# A nanobody against a Luteibacter ketosteroid isomerase-like protein

The starting design is a nanobody (VHH) that sits against a ketosteroid isomerase-like protein from Luteibacter, mainly through its CDR2 loop. All structures and binding effects here come from computation, not measurement.

Target sequence: MLIVGTSAVAGECKDAASVVRAMFDAFNRHDAAAMVAAYAPDAELLSPDFCAPRRGHEDVRRTYQALFDDAPDIVDTIDEMVVQGDRVAVLFHSRGTAGGQPFEVPIAAFITVSDGLIVRDRSVFQPSPGACLP

Starting nanobody: EVQLVESGGGQVETGGSLRLSCQASGSTFSSYGLAWFRQRPGKEREFVATILSLGGVTTYGSSVKGRFTISRDNAKSTVYLQMNSLKPEDTAVYYCYAKRGSYRSWGQGTQVTVSS

Predicted structure:
Amino acid sequence: MLIVGTSAVAGECKDAASVVRAMFDAFNRHDAAAMVAAYAPDAELLSPDFCAPRRGHEDVRRTYQALFDDAPDIVDTIDEMVVQGDRVAVLFHSRGTAGGQPFEVPIAAFITVSDGLIVRDRSVFQPSPGACLP
Amino acid sequence: EVQLVESGGGQVETGGSLRLSCQASGSTFSSYGLAWFRQRPGKEREFVATILSLGGVTTYGSSVKGRFTISRDNAKSTVYLQMNSLKPEDTAVYYCYAKRGSYRSWGQGTQVTVSS
């Protein structure tokens, strides 16, 4: 266990990489509650899919629950992770089926961690042919 | 609950194009997975295309991939099917479909007829 050096309540040592890996593990369990717990109460979620940033625990929960409902077999596989202090860049693939057909989306995410929680999660990927979601 | 109304069907020559629309009303449109299905004469309803709520992910049935494009406009609560390079085999009733969790909703269908 690695001490992160925060003045917060003594808990598990959590470097930024460990926080991000735990979030991906929760994603792959389709556990929206566990995912929400990885995000700060005022965390921002940014994506080409969203016209404006989504913010806070209710938005995080809604976003991921909708995806798990749509693609019940979705799995994210981390391909590469680069860490500098509290910032994590992740290249990963999201895979599943929809309408009985496979899909695979390469995604890059730039994630900022503060006090053991994700405060900002910005995804970049090839936009869909539709308009962004409100 | 969501209600779905298709439009844009009609008759077209082989090689032609049509754009189907499906207008949704009721619940929040952006939270649904959306799809098009079709029923050809004497056949069971079959998958055509879907667009997920997150990531803009689309998938297509093998017989339409490369010719058909699904898209959505959340501001207008509308899902579209652009159908290009149409063939007589594409003649069918096309149905809009929405799902969220265990909830499912079907539109009434719109007829597409592709003449030789």

Numbering runs sequentially along each chain, not by an antibody scheme. The nanobody's Gly33, Ser53 and Lys99 hydrogen-bond to target Asp70, while Leu54 rests against target Phe50, Thr63 and Leu67. The backbones of Gly55 and Gly56 hydrogen-bond to target Asp49. Leu52, Val57 and Thr59 cover a patch around target Ala98 and Phe103, and framework residues Arg72 and Asn74 meet the target's C-terminal tail.

## CDR1, CDR3 and the approach to target Asp70

It would seem that changing serine 30 to tryptophan and lysine 99 to tyrosine leaves predicted affinity far lower than in the starting design. Ser30 only grazes target Leu133 and Pro134, while Lys99 hydrogen-bonds to the backbone of target Asp69 and Asp70. The candidate cannot be placed reliably, so added bulk and lost hydrogen bonds are only possible causes.

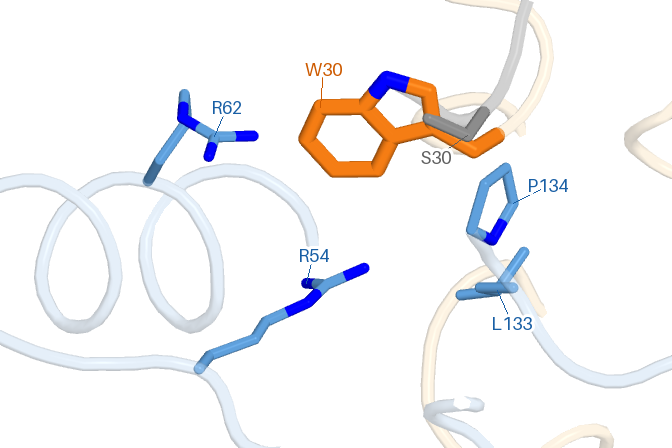
Serine 30 (gray) to tryptophan (orange), with target Arg54, Arg62, Leu133 and Pro134 in blue. Throughout, dashed lines are the polar contacts of just the one model drawn; the text follows the consensus of the predictions, so the two can differ.

From what the model says, tyrosine 103 to aspartate likely diminishes binding greatly. The nanobody's Tyr103 has no lasting contact with the target and the candidate has no dependable pose, so contacts do not explain the loss. The starting design remains the current lead.

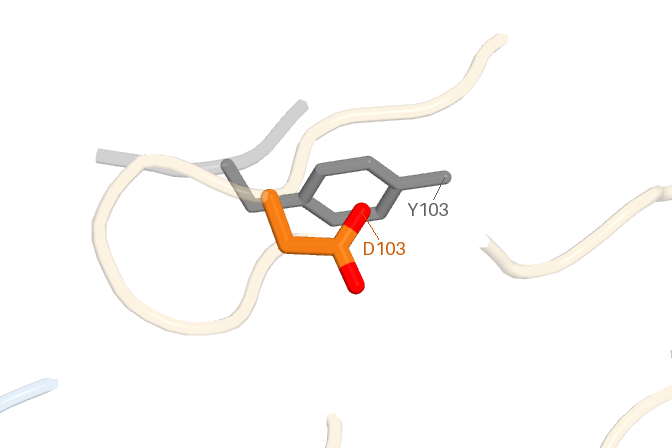
Tyrosine 103 to aspartate, laid onto the earlier pose, with no target residue close enough to draw.

If we change glycine 33 to serine and serine 53 to arginine, what we see is tighter predicted binding. Ser33 hydrogen-bonds to target Asp70, as the glycine backbone did. Arg53 trades serine's hydrogen bonds for a salt bridge to that aspartate and lies against target Ala66. Pairing opposite charges plausibly helps, although the two replacements cannot be credited separately. Both are carried forward.

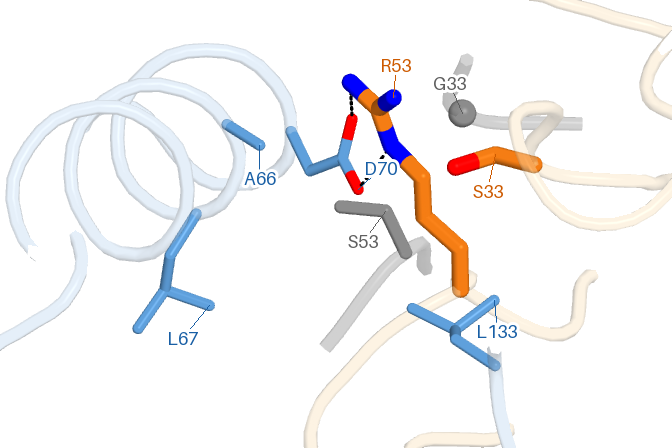
Serine 53 to arginine and glycine 33 to serine, with target Ala66, Leu67 and Asp70.

The next candidate changes serine 31 to glutamate. Predicted affinity for the target: improved. Neither side chain makes a persistent contact, so the interface offers no direct explanation. Glu31 joins the current lead.

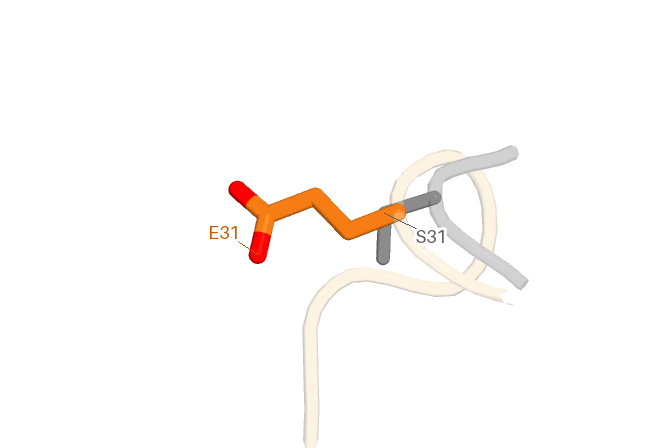
Serine 31 to glutamate, with no target residue near enough to show.

## CDR2 beside target Phe103 and Ser128

Per the model, binding after changing valine 57 to tyrosine, threonine 58 to histidine and lysine 99 to glutamate moves sharply downward from the current lead. Val57 lies against target Phe103, and its backbone hydrogen-bonds to target Ser128. In the candidate's shifted pose, Tyr57 meets target Val105 instead, His58 brushes target Phe103, and Ser33 loses its bond to target Asp70. Glu99 may be repelled by target Asp69 and Asp70, which the lysine lightly touches, but no single cause is isolated.

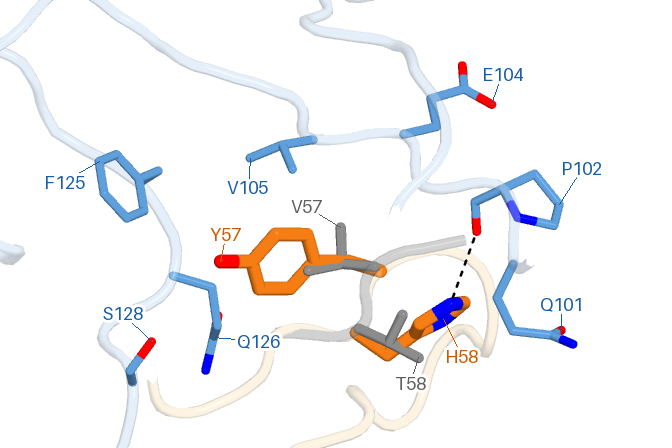
Valine 57 to tyrosine and threonine 58 to histidine, with the old nanobody laid onto the new pose near target Gln101, Val105 and Ser128.

It would seem that glycine 56 to arginine with valine 57 to serine leaves modelled affinity much lower. Gly56 skims several target residues, including Asp49, Val105 and Phe125, so arginine may not fit. Serine would also offer target Phe103 less nonpolar surface than valine does. Without a trustworthy pose, both readings are tentative.

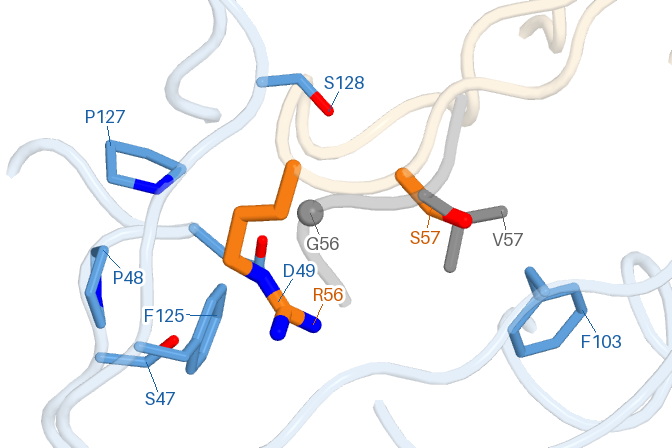
Glycine 56 to arginine and valine 57 to serine, laid onto the earlier pose beside target Asp49, Phe103, Phe125 and Ser128.

From what the model says, glycine 56 to alanine likely diminishes binding. Alanine turns glycine's glancing contacts into a backbone hydrogen bond to target Asp49 and packing against target Phe125. Despite further gains nearby, Ile51 loses target Ser128, and Leu54 loses target Ala66 and Leu133. Even a methyl group appears to reseat the loop at a net cost, and the current lead keeps glycine.

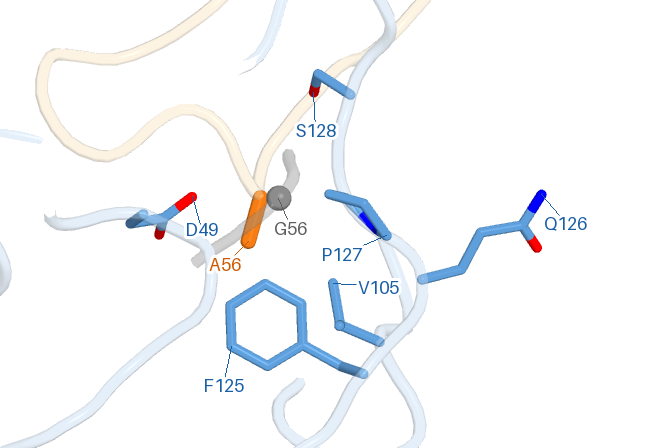
Glycine 56 to alanine, with target Asp49, Val105, Phe125 and Ser128.

## The CDR2 tip and its neighbours

If we change serine 33 to arginine, isoleucine 51 to arginine and lysine 99 to proline, we see far looser predicted binding. No reliable pose emerges. The replacements remove the serine that bonds to target Asp70, the isoleucine against target Ser128 and the lysine near target Asp69. Two bulky charges or proline's rigid backbone could each disturb the loops.

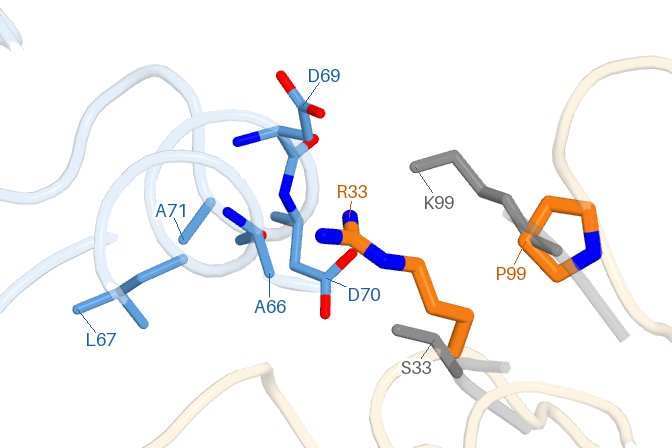
Lysine 99 to proline and serine 33 to arginine, laid onto the earlier pose near target Ala66, Asp69 and Asp70.

Next come arginine 53 to glycine and leucine 54 to proline. Computed affinity: greatly worsened. In the current lead, Arg53 forms the salt bridge to target Asp70, and Leu54 nestles among target residues including Phe50, Leu67 and Leu133. The candidate finds no convincing placement, perhaps because it both removes these side chains and changes which shapes the backbone can adopt.

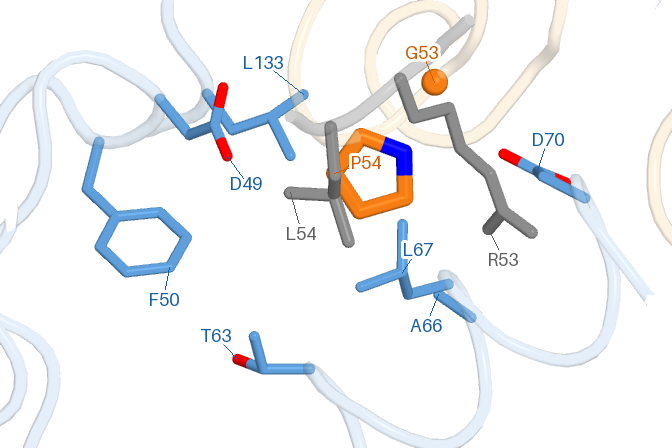
Leucine 54 to proline and arginine 53 to glycine, laid onto the earlier pose with target Phe50, Leu67, Asp70 and Leu133.

Per the model, binding moves steeply downward after leucine 52 to phenylalanine, arginine 53 to tryptophan and glycine 56 to aspartate. Here too the pose is uncertain. Tryptophan cannot keep the salt bridge, phenylalanine may crowd leucine's place against target Asp70 and Ala98, and Asp56 would bring a like charge near target Asp49. None is kept.

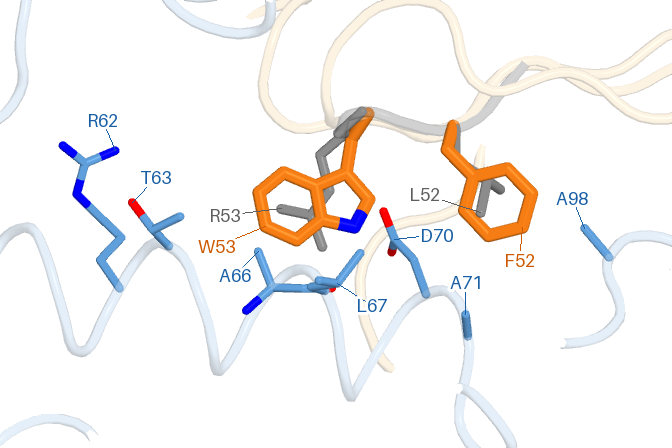
Arginine 53 to tryptophan and leucine 52 to phenylalanine, laid onto the earlier pose with target Ala66, Asp70 and Ala98.

It would seem that serine 30 to alanine, glycine 55 to leucine and tyrosine 103 to aspartate together leave predicted affinity higher. Leu55 keeps the backbone hydrogen bond to target Asp49 and adds packing against target Leu67 and Phe125. Ala30 touches target Pro134 as serine did, Asp103 makes no stable contact, and Ile51 loses target Ser128.

Burying nonpolar surface with Leu55 is the likeliest explanation, though it is not isolated. Asp103, very costly on its own in the starting design, is accommodated in this combination for reasons the contacts do not reveal. All three replacements enter the current lead.

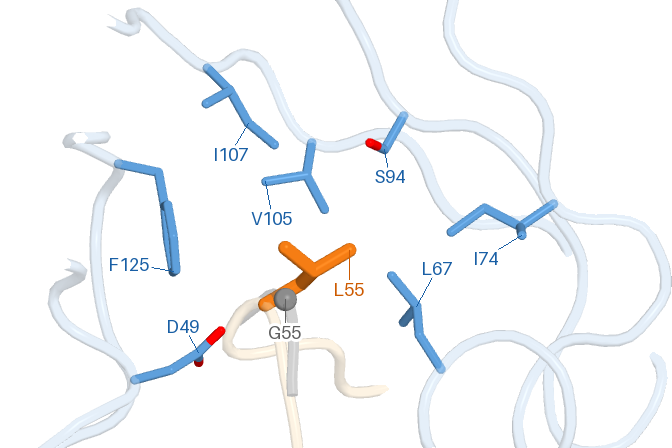
Glycine 55 to leucine, with target Asp49, Leu67, Ile107 and Phe125.

From what the model says, changing glutamate 31 to glycine, arginine 53 to serine and leucine 55 to glycine likely diminishes binding by a wide margin. Position 31 loses a faint contact with target Arg62. Ser53 hydrogen-bonds to target Asp70 in place of the salt bridge, and Gly55 keeps its bond to target Asp49 but gives up leucine's packing. Those hydrogen bonds seem unable to make up for the missing side chains.

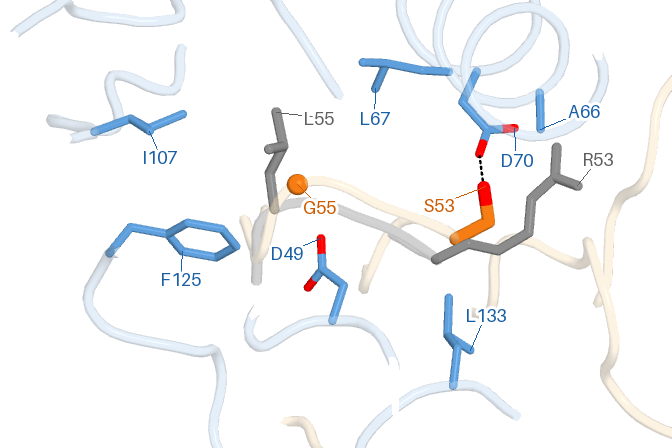
Leucine 55 to glycine and arginine 53 to serine, with target Asp49, Leu67, Asp70 and Phe125.

If we change leucine 54 to arginine, what we see is roughly steady predicted binding. Like leucine, arginine lies against target Asp49, Leu67 and Leu133. It exchanges target Ala66 for Phe50, and adds a salt bridge to target Asp49 and a hydrogen bond to the backbone of target Thr63. The cost of stripping water from its charge may cancel those gains. The current lead keeps leucine.

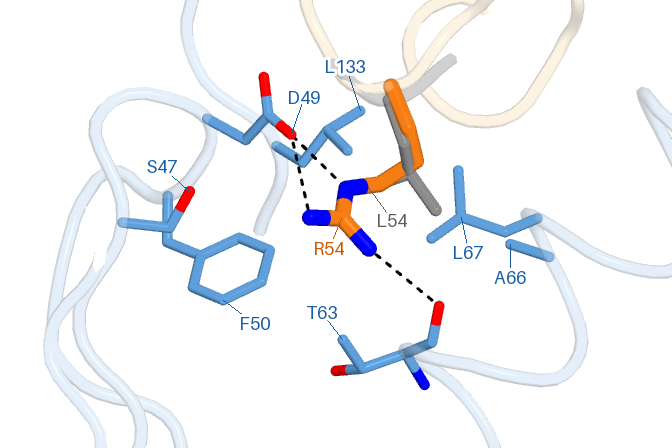
Leucine 54 to arginine, with target Asp49, Phe50, Thr63 and Leu67.

## Around target Asp70 and Ala98

This candidate changes serine 33 to tyrosine, arginine 53 to histidine and threonine 59 to leucine. Expected affinity: much worsened. Tyr33 leans on target Asp70 without serine's hydrogen bond, and His53 substitutes hydrogen bonds for the salt bridge. Leu59 lacks threonine's bond to the backbone of target Ala98, a residue that the nanobody's Thr50 and Leu52 also stop touching. Any of these losses could contribute.

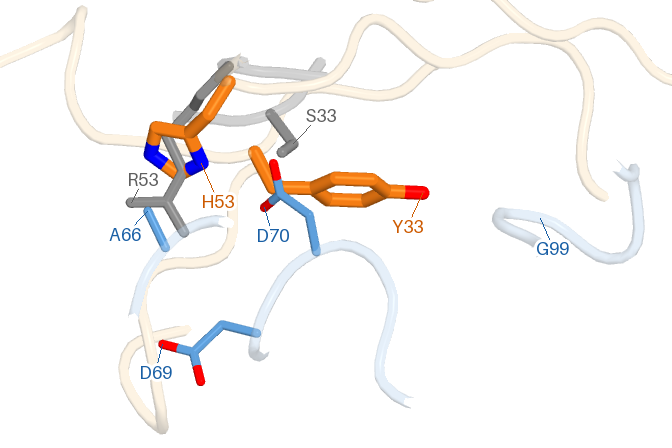
Arginine 53 to histidine and serine 33 to tyrosine, with target Ala66, Asp69, Asp70 and Gly99.

Per the model, binding after threonine 59 to leucine alone falls far below that of the current lead. Leucine still touches target Ala98 and Gln101 and also reaches target Phe103, but it has no hydroxyl to bond with the Ala98 backbone. The nanobody's Thr50 loses contact with that alanine too. A well-placed hydrogen bond appears to be worth more here than extra nonpolar surface, and threonine stays.

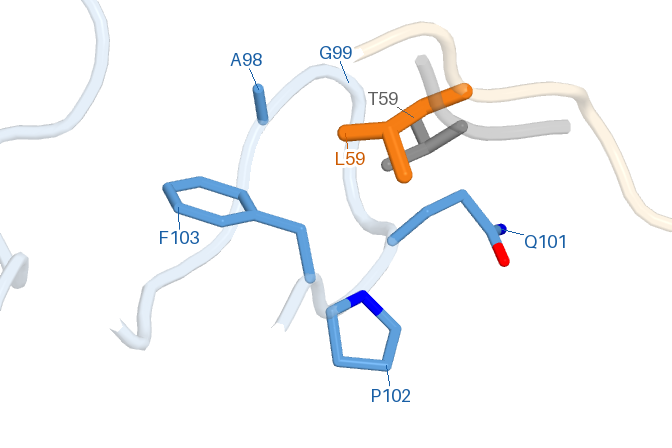
Threonine 59 to leucine, with target Ala98, Gln101 and Phe103.

## The whole interface

The best design overall carries serine 30 to alanine, serine 31 to glutamate, glycine 33 to serine, serine 53 to arginine, glycine 55 to leucine and tyrosine 103 to aspartate. It is predicted to bind far better than the starting design, with a confidently modelled interface.

Final nanobody: EVQLVESGGGQVETGGSLRLSCQASGSTFAEYSLAWFRQRPGKEREFVATILRLLGVTTYGSSVKGRFTISRDNAKSTVYLQMNSLKPEDTAVYYCYAKRGSDRSWGQGTQVTVSS

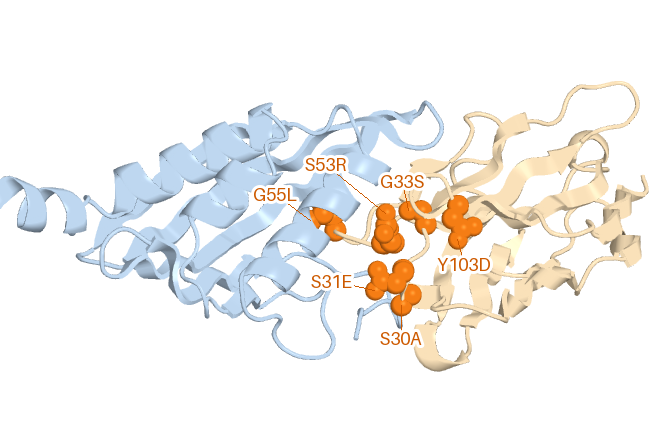
The final complex, with the target pale blue, the nanobody pale orange and the side chains that differ from the start as orange spheres.

The predictions favor an interface carried by CDR2. At target Asp70, they favor a positive side chain at nanobody position 53 together with a small hydrogen-bonding one at 33. Position 54 suits a side chain long enough to reach target Leu67 and Leu133, with leucine and arginine about equal, while 55 appears to suit a hydrophobic one against target Leu67 and Phe125. Glycine is preferred at 56, and threonine at 59 for its bond to target Ala98. The best design also retains the aliphatic Leu52 and Val57 against target Ala98 and Phe103, and framework contacts with the target's tail.

The predictions argue against adding a side chain at 56 or trading the hydroxyl at 59 for bulk. Large residues at 33, loop prolines and replacements of Arg53 or Lys99 also fare poorly, though that evidence comes only from candidates with several changes at once.